# Shaping a nanobody against CusF

The surface this nanobody covered on CusF, a copper/silver efflux protein from Roseiarcus, centered on a methionine-rich strand with a glutamate in its midst. Neighboring strands and loops completed the patch.

Target sequence: MRRLRPVAMAIVALGLATSLAGGQEATSGIFAGHGRVEAVAPGTGALTIVHDDIEGFMPAMEMMYKVKTPDLSRDLRPGDAIDFKIDASTYTVIQVTRVLGAK

Starting nanobody: EVQLVESGGGLVQAGGSLRLSCAASGSTFSTSTLGWYRQAPGKQRVVVASISSRGRAYYSNSVKGRFTISRDNAKNTVYLQMNSLKPEDTAVYYCWLQGVNFEQYWGQGTQVTVSS

Predicted complex (target, then binder):
């Protein structure tokens, strides 16, 4: 039995939900950000980004992020303005677009 | 490997000041991003401040104007000067280092308690 209601007396049959814990809720999901490339790591393509506030995830800061695949950052250079999406649980950029004509 | 040791926490009255220190070993400190996170009772660990290898500092909105992060590369040490402390600043404060290998390193934490 499960506790679905406040007055129910329930016998819990509990599965192993090792990652269902309620402390990490605010750091999951996909978040959109805007920033400027500070560096691109050789080999891995990881991005150091000086970014604006990413609402719900991270304040404006300089941060290093992994990239989901190295080709995401292949054509990026220091100084490029970018729009990107981050998987917050892994600090991984999953999508990035260079913003042309931006400063 | 990378080890981070915080110090400077304690009990302080509201309006007071504390200076946290974090000594790092086993890292390329001068090329790393350093920061401070805090975890209040019953809350998630959240960023307070960070400082890049070039010395660019960033602050959460709740601490801007009151806290100052700094680094001393010669001593492999990052600092958090906390002024005008409020009861809401009560938390365990963690030193944080992001290495070039994407590893996130954490100190053991130091308790800061601000009494009203």
């Amino acid at each position: 039995m499960r506790r679905l209601r406040p007055v129910a007396m329930a016998i819990v049959a509990l599965g192993l939900a090792t990652s269902l814990a309620g402390g990490q809720e605010a750091t999951s999901g996909i978040f959109a950000g805007h920033g400027r490339v500070e560096a691109v790591a050789p080999g891995t393509g990881a991005l150091t980004i000086v970014h604006d506030d990413i609402e719900g995830f991270m304040p404006a800061m300089e941060m290093m992020y992994k990239v989901k695949t190295p080709d995401l950052s292949r054509d990026l250079r220091p100084g490029d303005a970018i729009d990107f999406k981050i998987d917050a649980s892994t600090y991984t950029v999953i999508q990035v677009t260079r913003v042309l004509g931006a400063k | 490997e990378v080890q981070l040791v915080e110090s400077g926490g304690g009990l302080v009255q509201a309006g007071g000041s504390l200076r946290l220190s974090c000594a790092a070993s086993g890292s390329t400190f001068s090329t790393s991003t350093l920061g401070w996170y805090r975890q209040a009772p019953g809350k998630q660990r959240v960023v307070v401040a960070s400082i890049s290898s070039r010395g660019r500092a960033y602050y959460s909105n709740s601490v801007k104007g009151r806290f100052t992060i700094s680094r001393d590369n010669a001593k492999n040490t990052v600092y958090l000067q906390m002024n005008s402390l409020k009861p809401e600043d009560t938390a365990v404060y963690y030193c944080w280092l992001q290495g070039v290998n994407f590893e996130q390193y954490w100190g053991q934490g130091t308790q800061v308690t601000v009494s009203s």

All structures and binding effects described here were computed, and none were measured. Residues are numbered sequentially along each chain, without an antibody numbering scheme.

At the start, the binder's CDR2 loop faced target E38 and A60 through E62, while CDR3 lay against target A46, M63, M64 and K66. In each round, a script made changes to the working design, meaning the best one so far.

## Round 1: S50E

The takeaway for S50E was that predicted binding deteriorated. The CDR2 serine had only grazed target M61, and with glutamate the nanobody could not be placed reliably. A negative charge may have been unwelcome beside that methionine and the acidic target E62. The serine stayed.

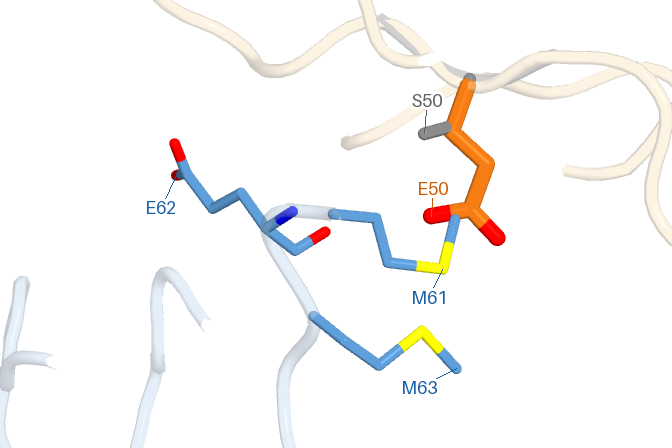
S50E laid onto the earlier pose, with the old side chain gray, the new one orange, and target M61, E62 and M63 blue. Here and below, any dashes link polar atoms that lie close in one sampled model; the text counts only contacts that most of the models share.

## Round 2: S52T+F102G

Per the model, S52T+F102G probably enhanced recognition of the target, and the pair entered the working design. In CDR2, threonine kept the serine's packing against target E62 but lost its hydrogen bond. In CDR3, phenylalanine had rested on target A46, M64 and K66, whereas glycine only skimmed that area.

Lost contacts do not explain a gain. The pose shifted, so perhaps the nanobody settled more comfortably overall, but neither change could be credited alone.

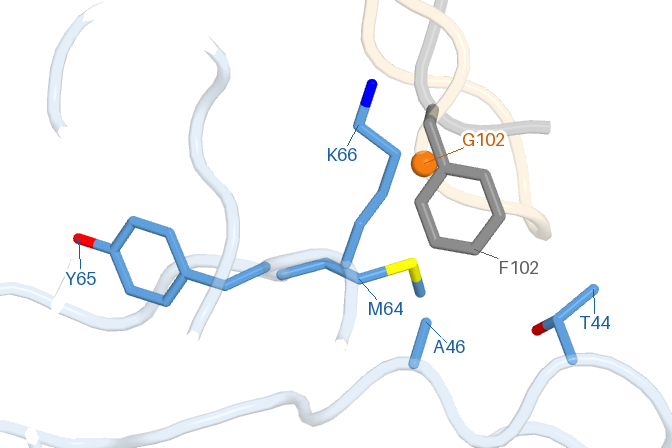
F102G beside target A46, M64, Y65 and K66.

## Round 3: Y58I

What happened to predicted binding with Y58I was that it fell sharply. This CDR2 tyrosine had lain against target M61 and E62 and, in the working design, hydrogen-bonded to E62. Isoleucine, which has neither a flat ring nor a hydroxyl, gave no dependable complex and was dropped.

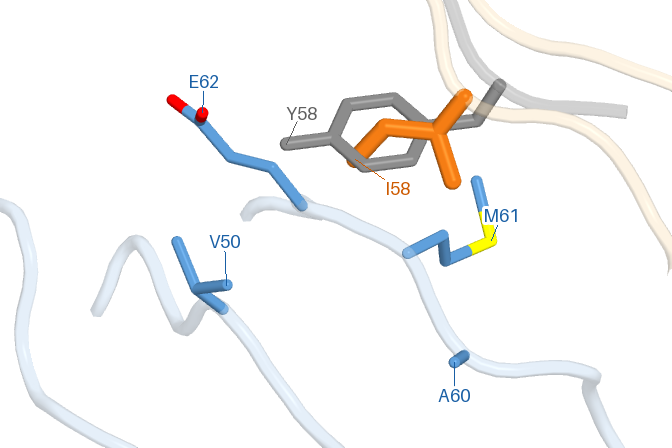
Y58I near target V50, A60, M61 and E62.

## Round 4: Y58N+Q98H

For Y58N+Q98H, the upshot was far weaker modelled binding, so neither was kept. Besides removing the ring from target M61 and E62, the pair replaced a CDR3 glutamine that had pressed against target M64 and hydrogen-bonded to its backbone. No trustworthy pose emerged, and either change could have been responsible.

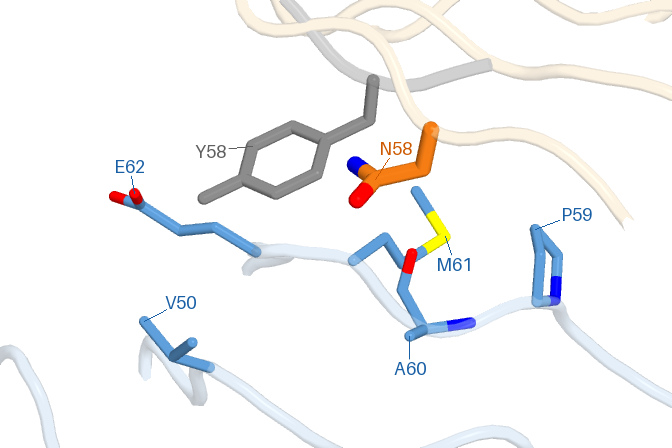
Y58N with target V50 and P59 through E62.

## Round 5: Y58R

According to the model, Y58R probably impaired recognition severely. Arginine could in principle pair with target E62, but the nanobody found no convincing position. A complementary charge was apparently no substitute for the tyrosine's fit against target M61 and E62, and tyrosine remained.

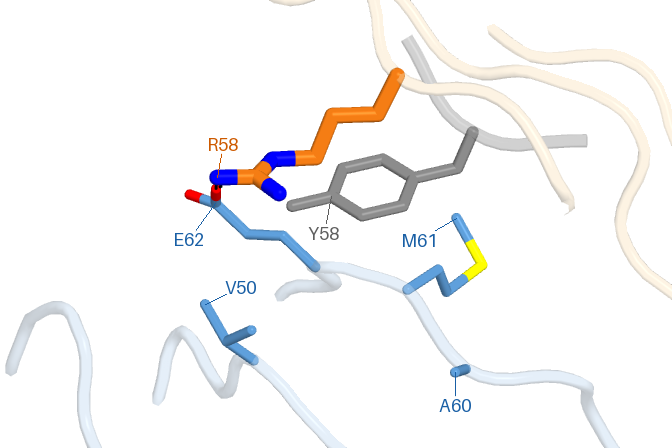
Y58R alongside target V50, A60, M61 and E62.

## Round 6: S50Y+W96F

With S50Y+W96F, computed binding went down steeply, and both were discarded. The small serine had sat at the edge of target M61, while the CDR3 tryptophan had leaned on target M63. The new arrangement was uncertain, leaving crowding by the tyrosine and reduced coverage by the phenylalanine as possible causes.

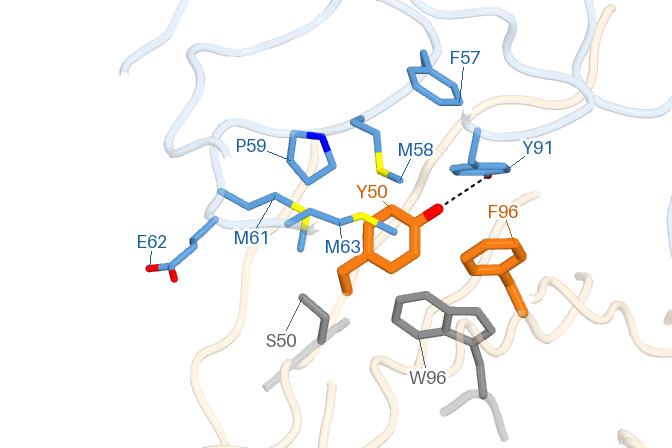
S50Y+W96F among target M58, M61, E62, M63 and Y91.

## Round 7: G99L

The verdict on G99L was that predicted binding worsened, so glycine stayed. Both residues made only glancing contact with target M64, and the contacts did not explain the loss. Glycine may have allowed a CDR3 backbone shape that suited leucine less well.

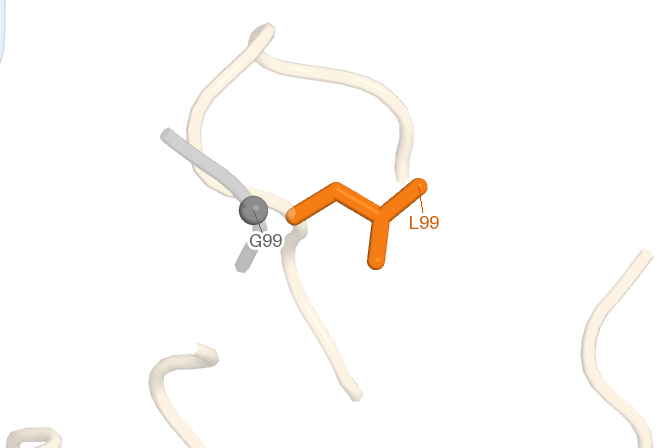
G99L, with no target residue close enough to be drawn.

## Round 8: Y58I+W96V

The model suggested that Y58I+W96V greatly impaired recognition, and the pair was set aside. Branched side chains replaced the rings that had covered target M61, E62 and M63, leaving no reliable pose. Y58I had already been very damaging alone, so the cost of W96V could not be separated out.

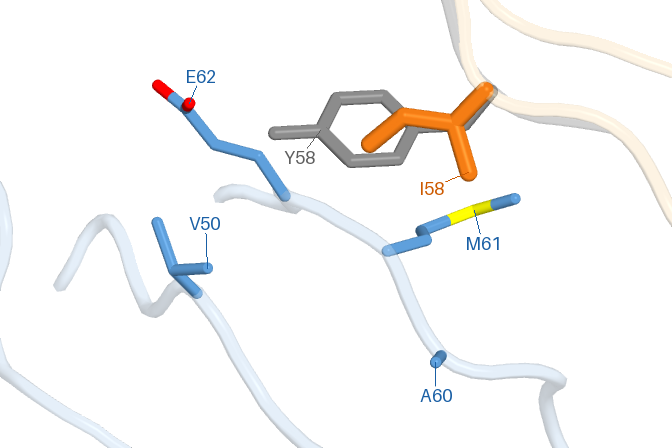
Y58I laid onto the earlier pose, near target V50, A60, M61 and E62.

## Round 9: Y58F

Under Y58F, expected binding dropped a long way, and tyrosine was retained. Phenylalanine kept the ring that had met target M61 and E62 and lacked only the hydroxyl, yet its complex was unresolved. That pointed to the hydroxyl as important, possibly through its hydrogen bond to target E62, although the starting design had docked without that bond.

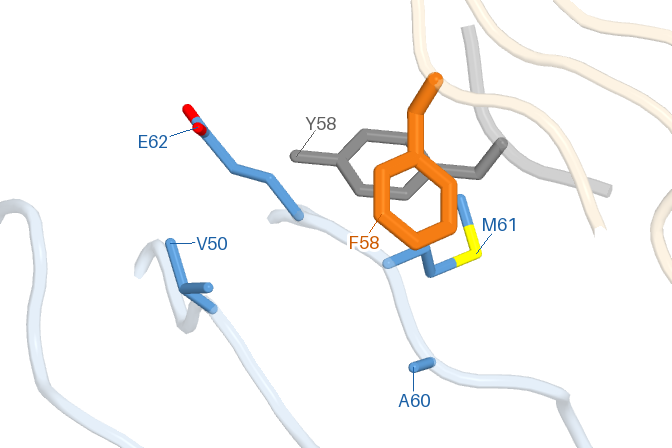
Y58F next to target V50, A60, M61 and E62.

## Round 10: T52V+R54K

The takeaway for T52V+R54K was that modelled binding held about steady, and the working design stayed as it was. Valine, similar in shape to threonine, still nestled against target E62. The CDR2 arginine had formed salt bridges with target E38 and E62, while lysine made no lasting contact. Unless the changes offset each other, neither those bridges nor the threonine hydroxyl seemed essential.

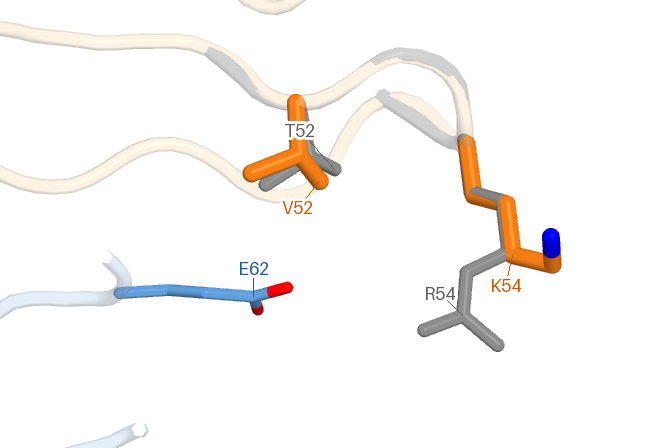
T52V+R54K near target E62, with the old binder laid onto the new pose.

## Round 11: T52V+Y58K

Per the model, T52V+Y58K probably weakened recognition greatly, and it was not adopted. Both original residues had touched target E62, and the variant had no credible placement. Since valine had been tolerated in the previous round, losing the tyrosine was the likelier cause.

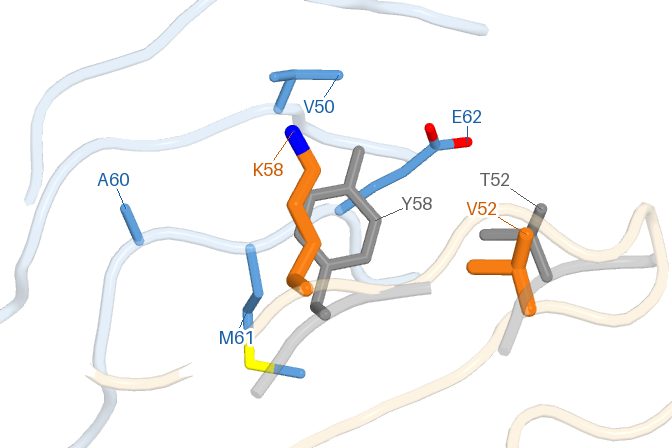
T52V+Y58K with target V50, A60, M61 and E62.

## Round 12: T52Q

What T52Q did to predicted binding was send it far down. Threonine had fitted against target E62, whereas glutamine left the docking in doubt. Serine, threonine and valine had all been accommodated here, suggesting room for only a short side chain. Threonine stayed.

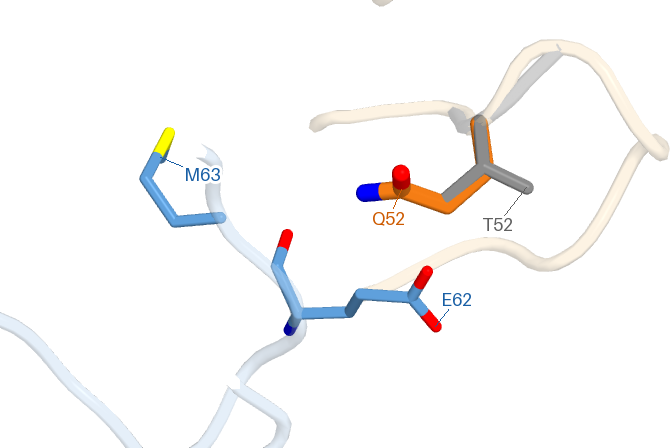
T52Q laid onto the earlier pose, beside target E62 and M63.

## Round 13: Q98F+G99S

For Q98F+G99S, the result was a large decline in computed binding, and both were dropped. Phenylalanine's side chain could not reproduce the glutamine's hydrogen bond to the backbone of target M64, and serine replaced a flexible glycine that had brushed the same residue. Either might have unsettled CDR3, but there was no firm pose to inspect.

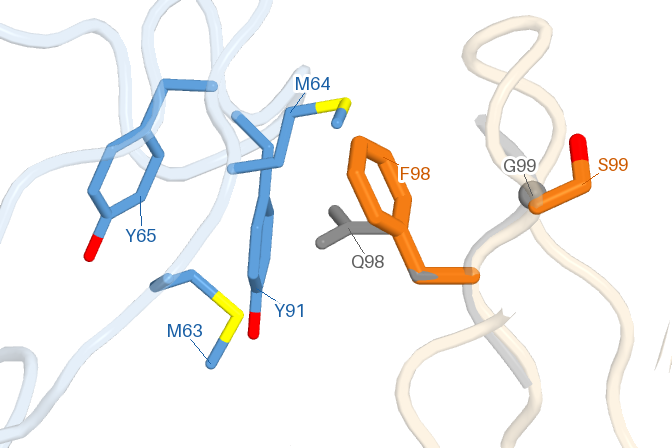
Q98F+G99S laid onto the earlier pose, with target M63, M64, Y65 and Y91.

## Round 14: S50A+R56Y

By the model's estimate, S50A+R56Y probably impaired recognition, so the pair was left behind. Alanine, like serine, hardly reached target M61. Tyrosine reduced the CDR2 arginine's salt bridge with target E62 to a faint touch. The pose shifted and binder Q98 gained packing against target M63, which may have been too little to repay the lost charge pairing, though S50A could also have contributed.

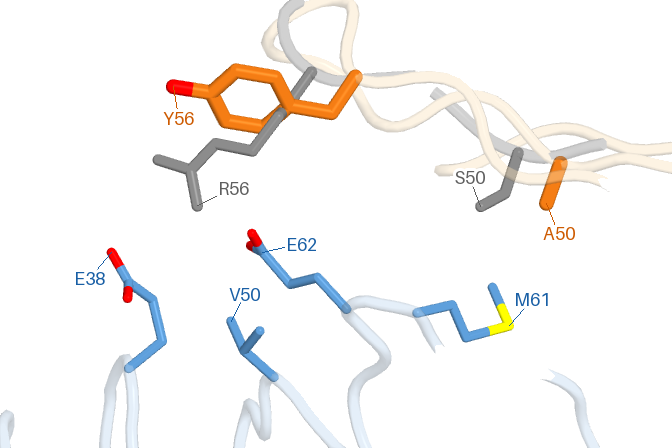
S50A+R56Y near target E38, V50, M61 and E62.

## Round 15: S50Y+R54K

With S50Y+R54K, predicted binding plunged, and neither was carried forward. The pair put a large ring near target M61 and replaced the arginine that had bridged to target E38 and E62. No clear binding mode remained. R54K had been tolerated in round 10, so suspicion fell on the tyrosine's bulk.

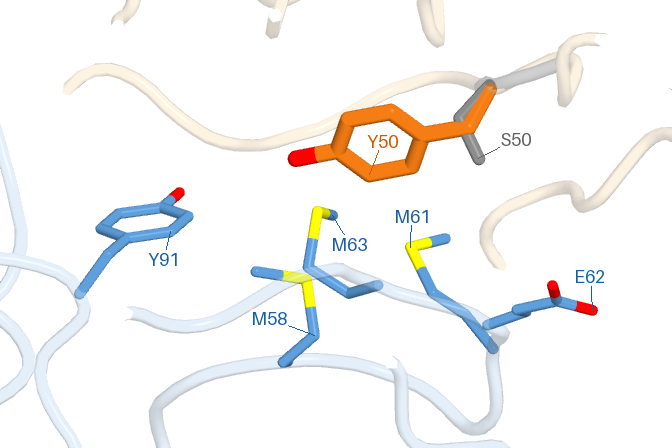
S50Y laid onto the earlier pose, among target M58, M61, E62, M63 and Y91.

## Round 16: Q98N+Q104N

The upshot of Q98N+Q104N was that modelled binding improved greatly, and both CDR3 changes joined the working design. Binder N98 kept the packing and backbone hydrogen bond at target M64 while adding contact with target M63. Binder N104 gave up the glutamine's packing against target Y91, only brushing that residue and M63.

Elsewhere, binder W106 settled against target Y91, binder W96 reached target M61, and binder N101 hydrogen-bonded to target T44. Asparagine offers glutamine's amide on a shorter arm, which may have let the loop sit closer. Neither change was tested alone.

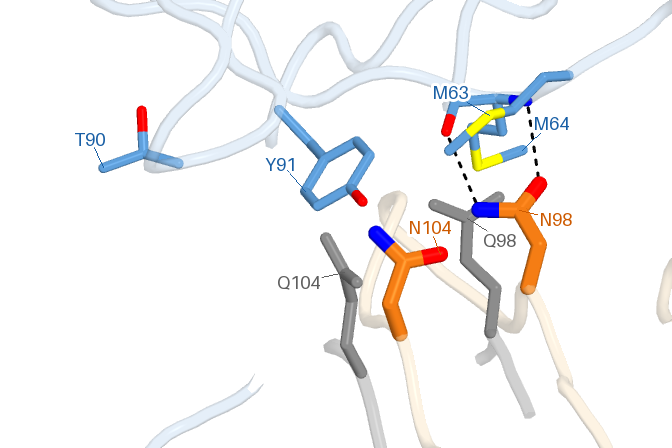
Q98N+Q104N beside target M63, M64, T90 and Y91.

## Round 17: T33I

According to the model, T33I probably enhanced recognition, and it became part of the working design. The CDR1 threonine had scarcely met target E62. Isoleucine lay across target E62, M63 and M64, and binder V100 also gained packing against M64. A larger nonpolar side chain plausibly filled spare space over the methionines and the glutamate's carbon stem.

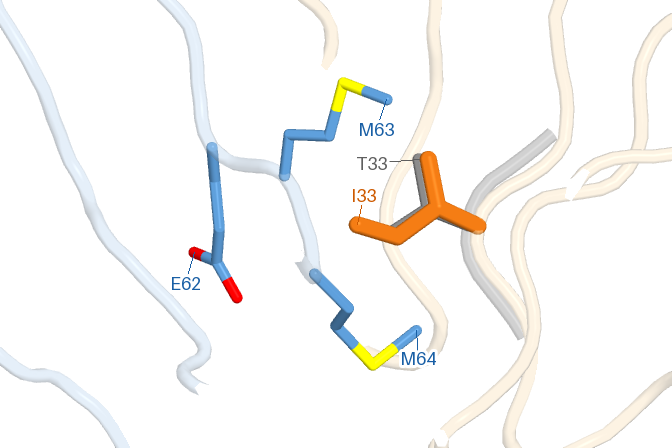
T33I with target E62, M63 and M64.

## Round 18: S32M+G102A

What happened to expected binding with S32M+G102A was that it went down, and the pair was not kept. In CDR1, methionine lost the serine's light touch on target M64. Alanine sat more firmly than glycine against target M64, Y65 and K66, and binder E103 gained a salt bridge to target K66.

However, binder I33 and V100 lost their packing against target M64, and binder N101 lost its hydrogen bond to target T44. The added methyl may have displaced the loop, though S32M could have shared the blame.

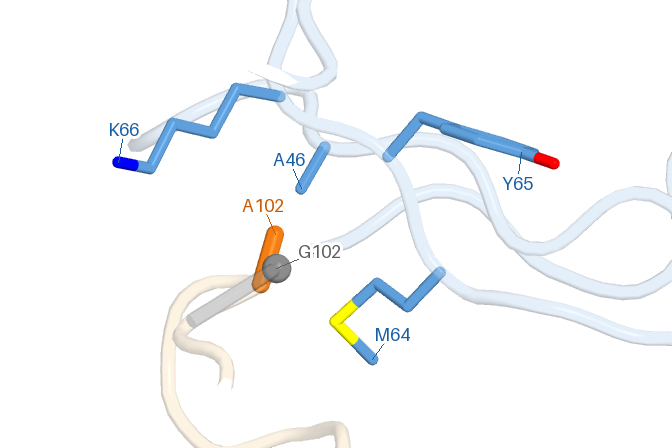
G102A near target A46, M64, Y65 and K66, with the old binder laid onto the new pose.

## The resulting design: T33I+S52T+Q98N+F102G+Q104N

The best design was the one from round 17. It was predicted to bind far better than the starting nanobody, with a confidently modelled interface.

Final sequence: EVQLVESGGGLVQAGGSLRLSCAASGSTFSTSILGWYRQAPGKQRVVVASITSRGRAYYSNSVKGRFTISRDNAKNTVYLQMNSLKPEDTAVYYCWLNGVNGENYWGQGTQVTVSS

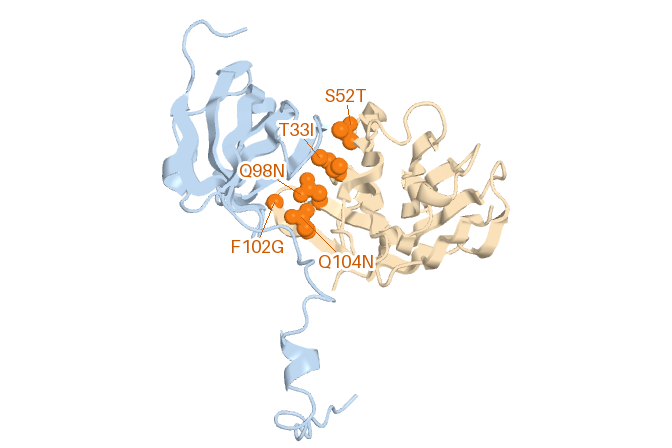
The whole final complex, with the target pale blue, the binder pale orange, and side chains that differ from the start as orange spheres.

## What this target wants from a binder

The predictions favored close coverage of the target strand from M61 to M64. On the binder, that meant nonpolar I33 across target E62 to M64, broad W96 over target M61 and M63, and a short side chain such as T52 against target E62. Binder N98 supplied a compact amide for the backbone of target M64. Binder Y58, against target M61 and E62, tolerated none of the replacements tried, even phenylalanine, although its hydrogen bond was absent from the final model.

Around that core, binder V100 met target M64 and binder N101 hydrogen-bonded to target T44. The framework also took part, with binder Y37 and W106 at target Y91, binder V47 at target M58 and P59, and binder Q44 at target T27.

The predictions favored keeping binder position 50 small and uncharged and position 99 as glycine, with G102 and N104 supported only as members of pairs. They argued against a long side chain at binder position 52 and, from paired changes only, against rings at 98, a smaller residue at 96 or tyrosine at 56. Extra local contact was no guarantee of better predicted binding: even a new salt bridge did not pay when packing on the central strand was lost with it.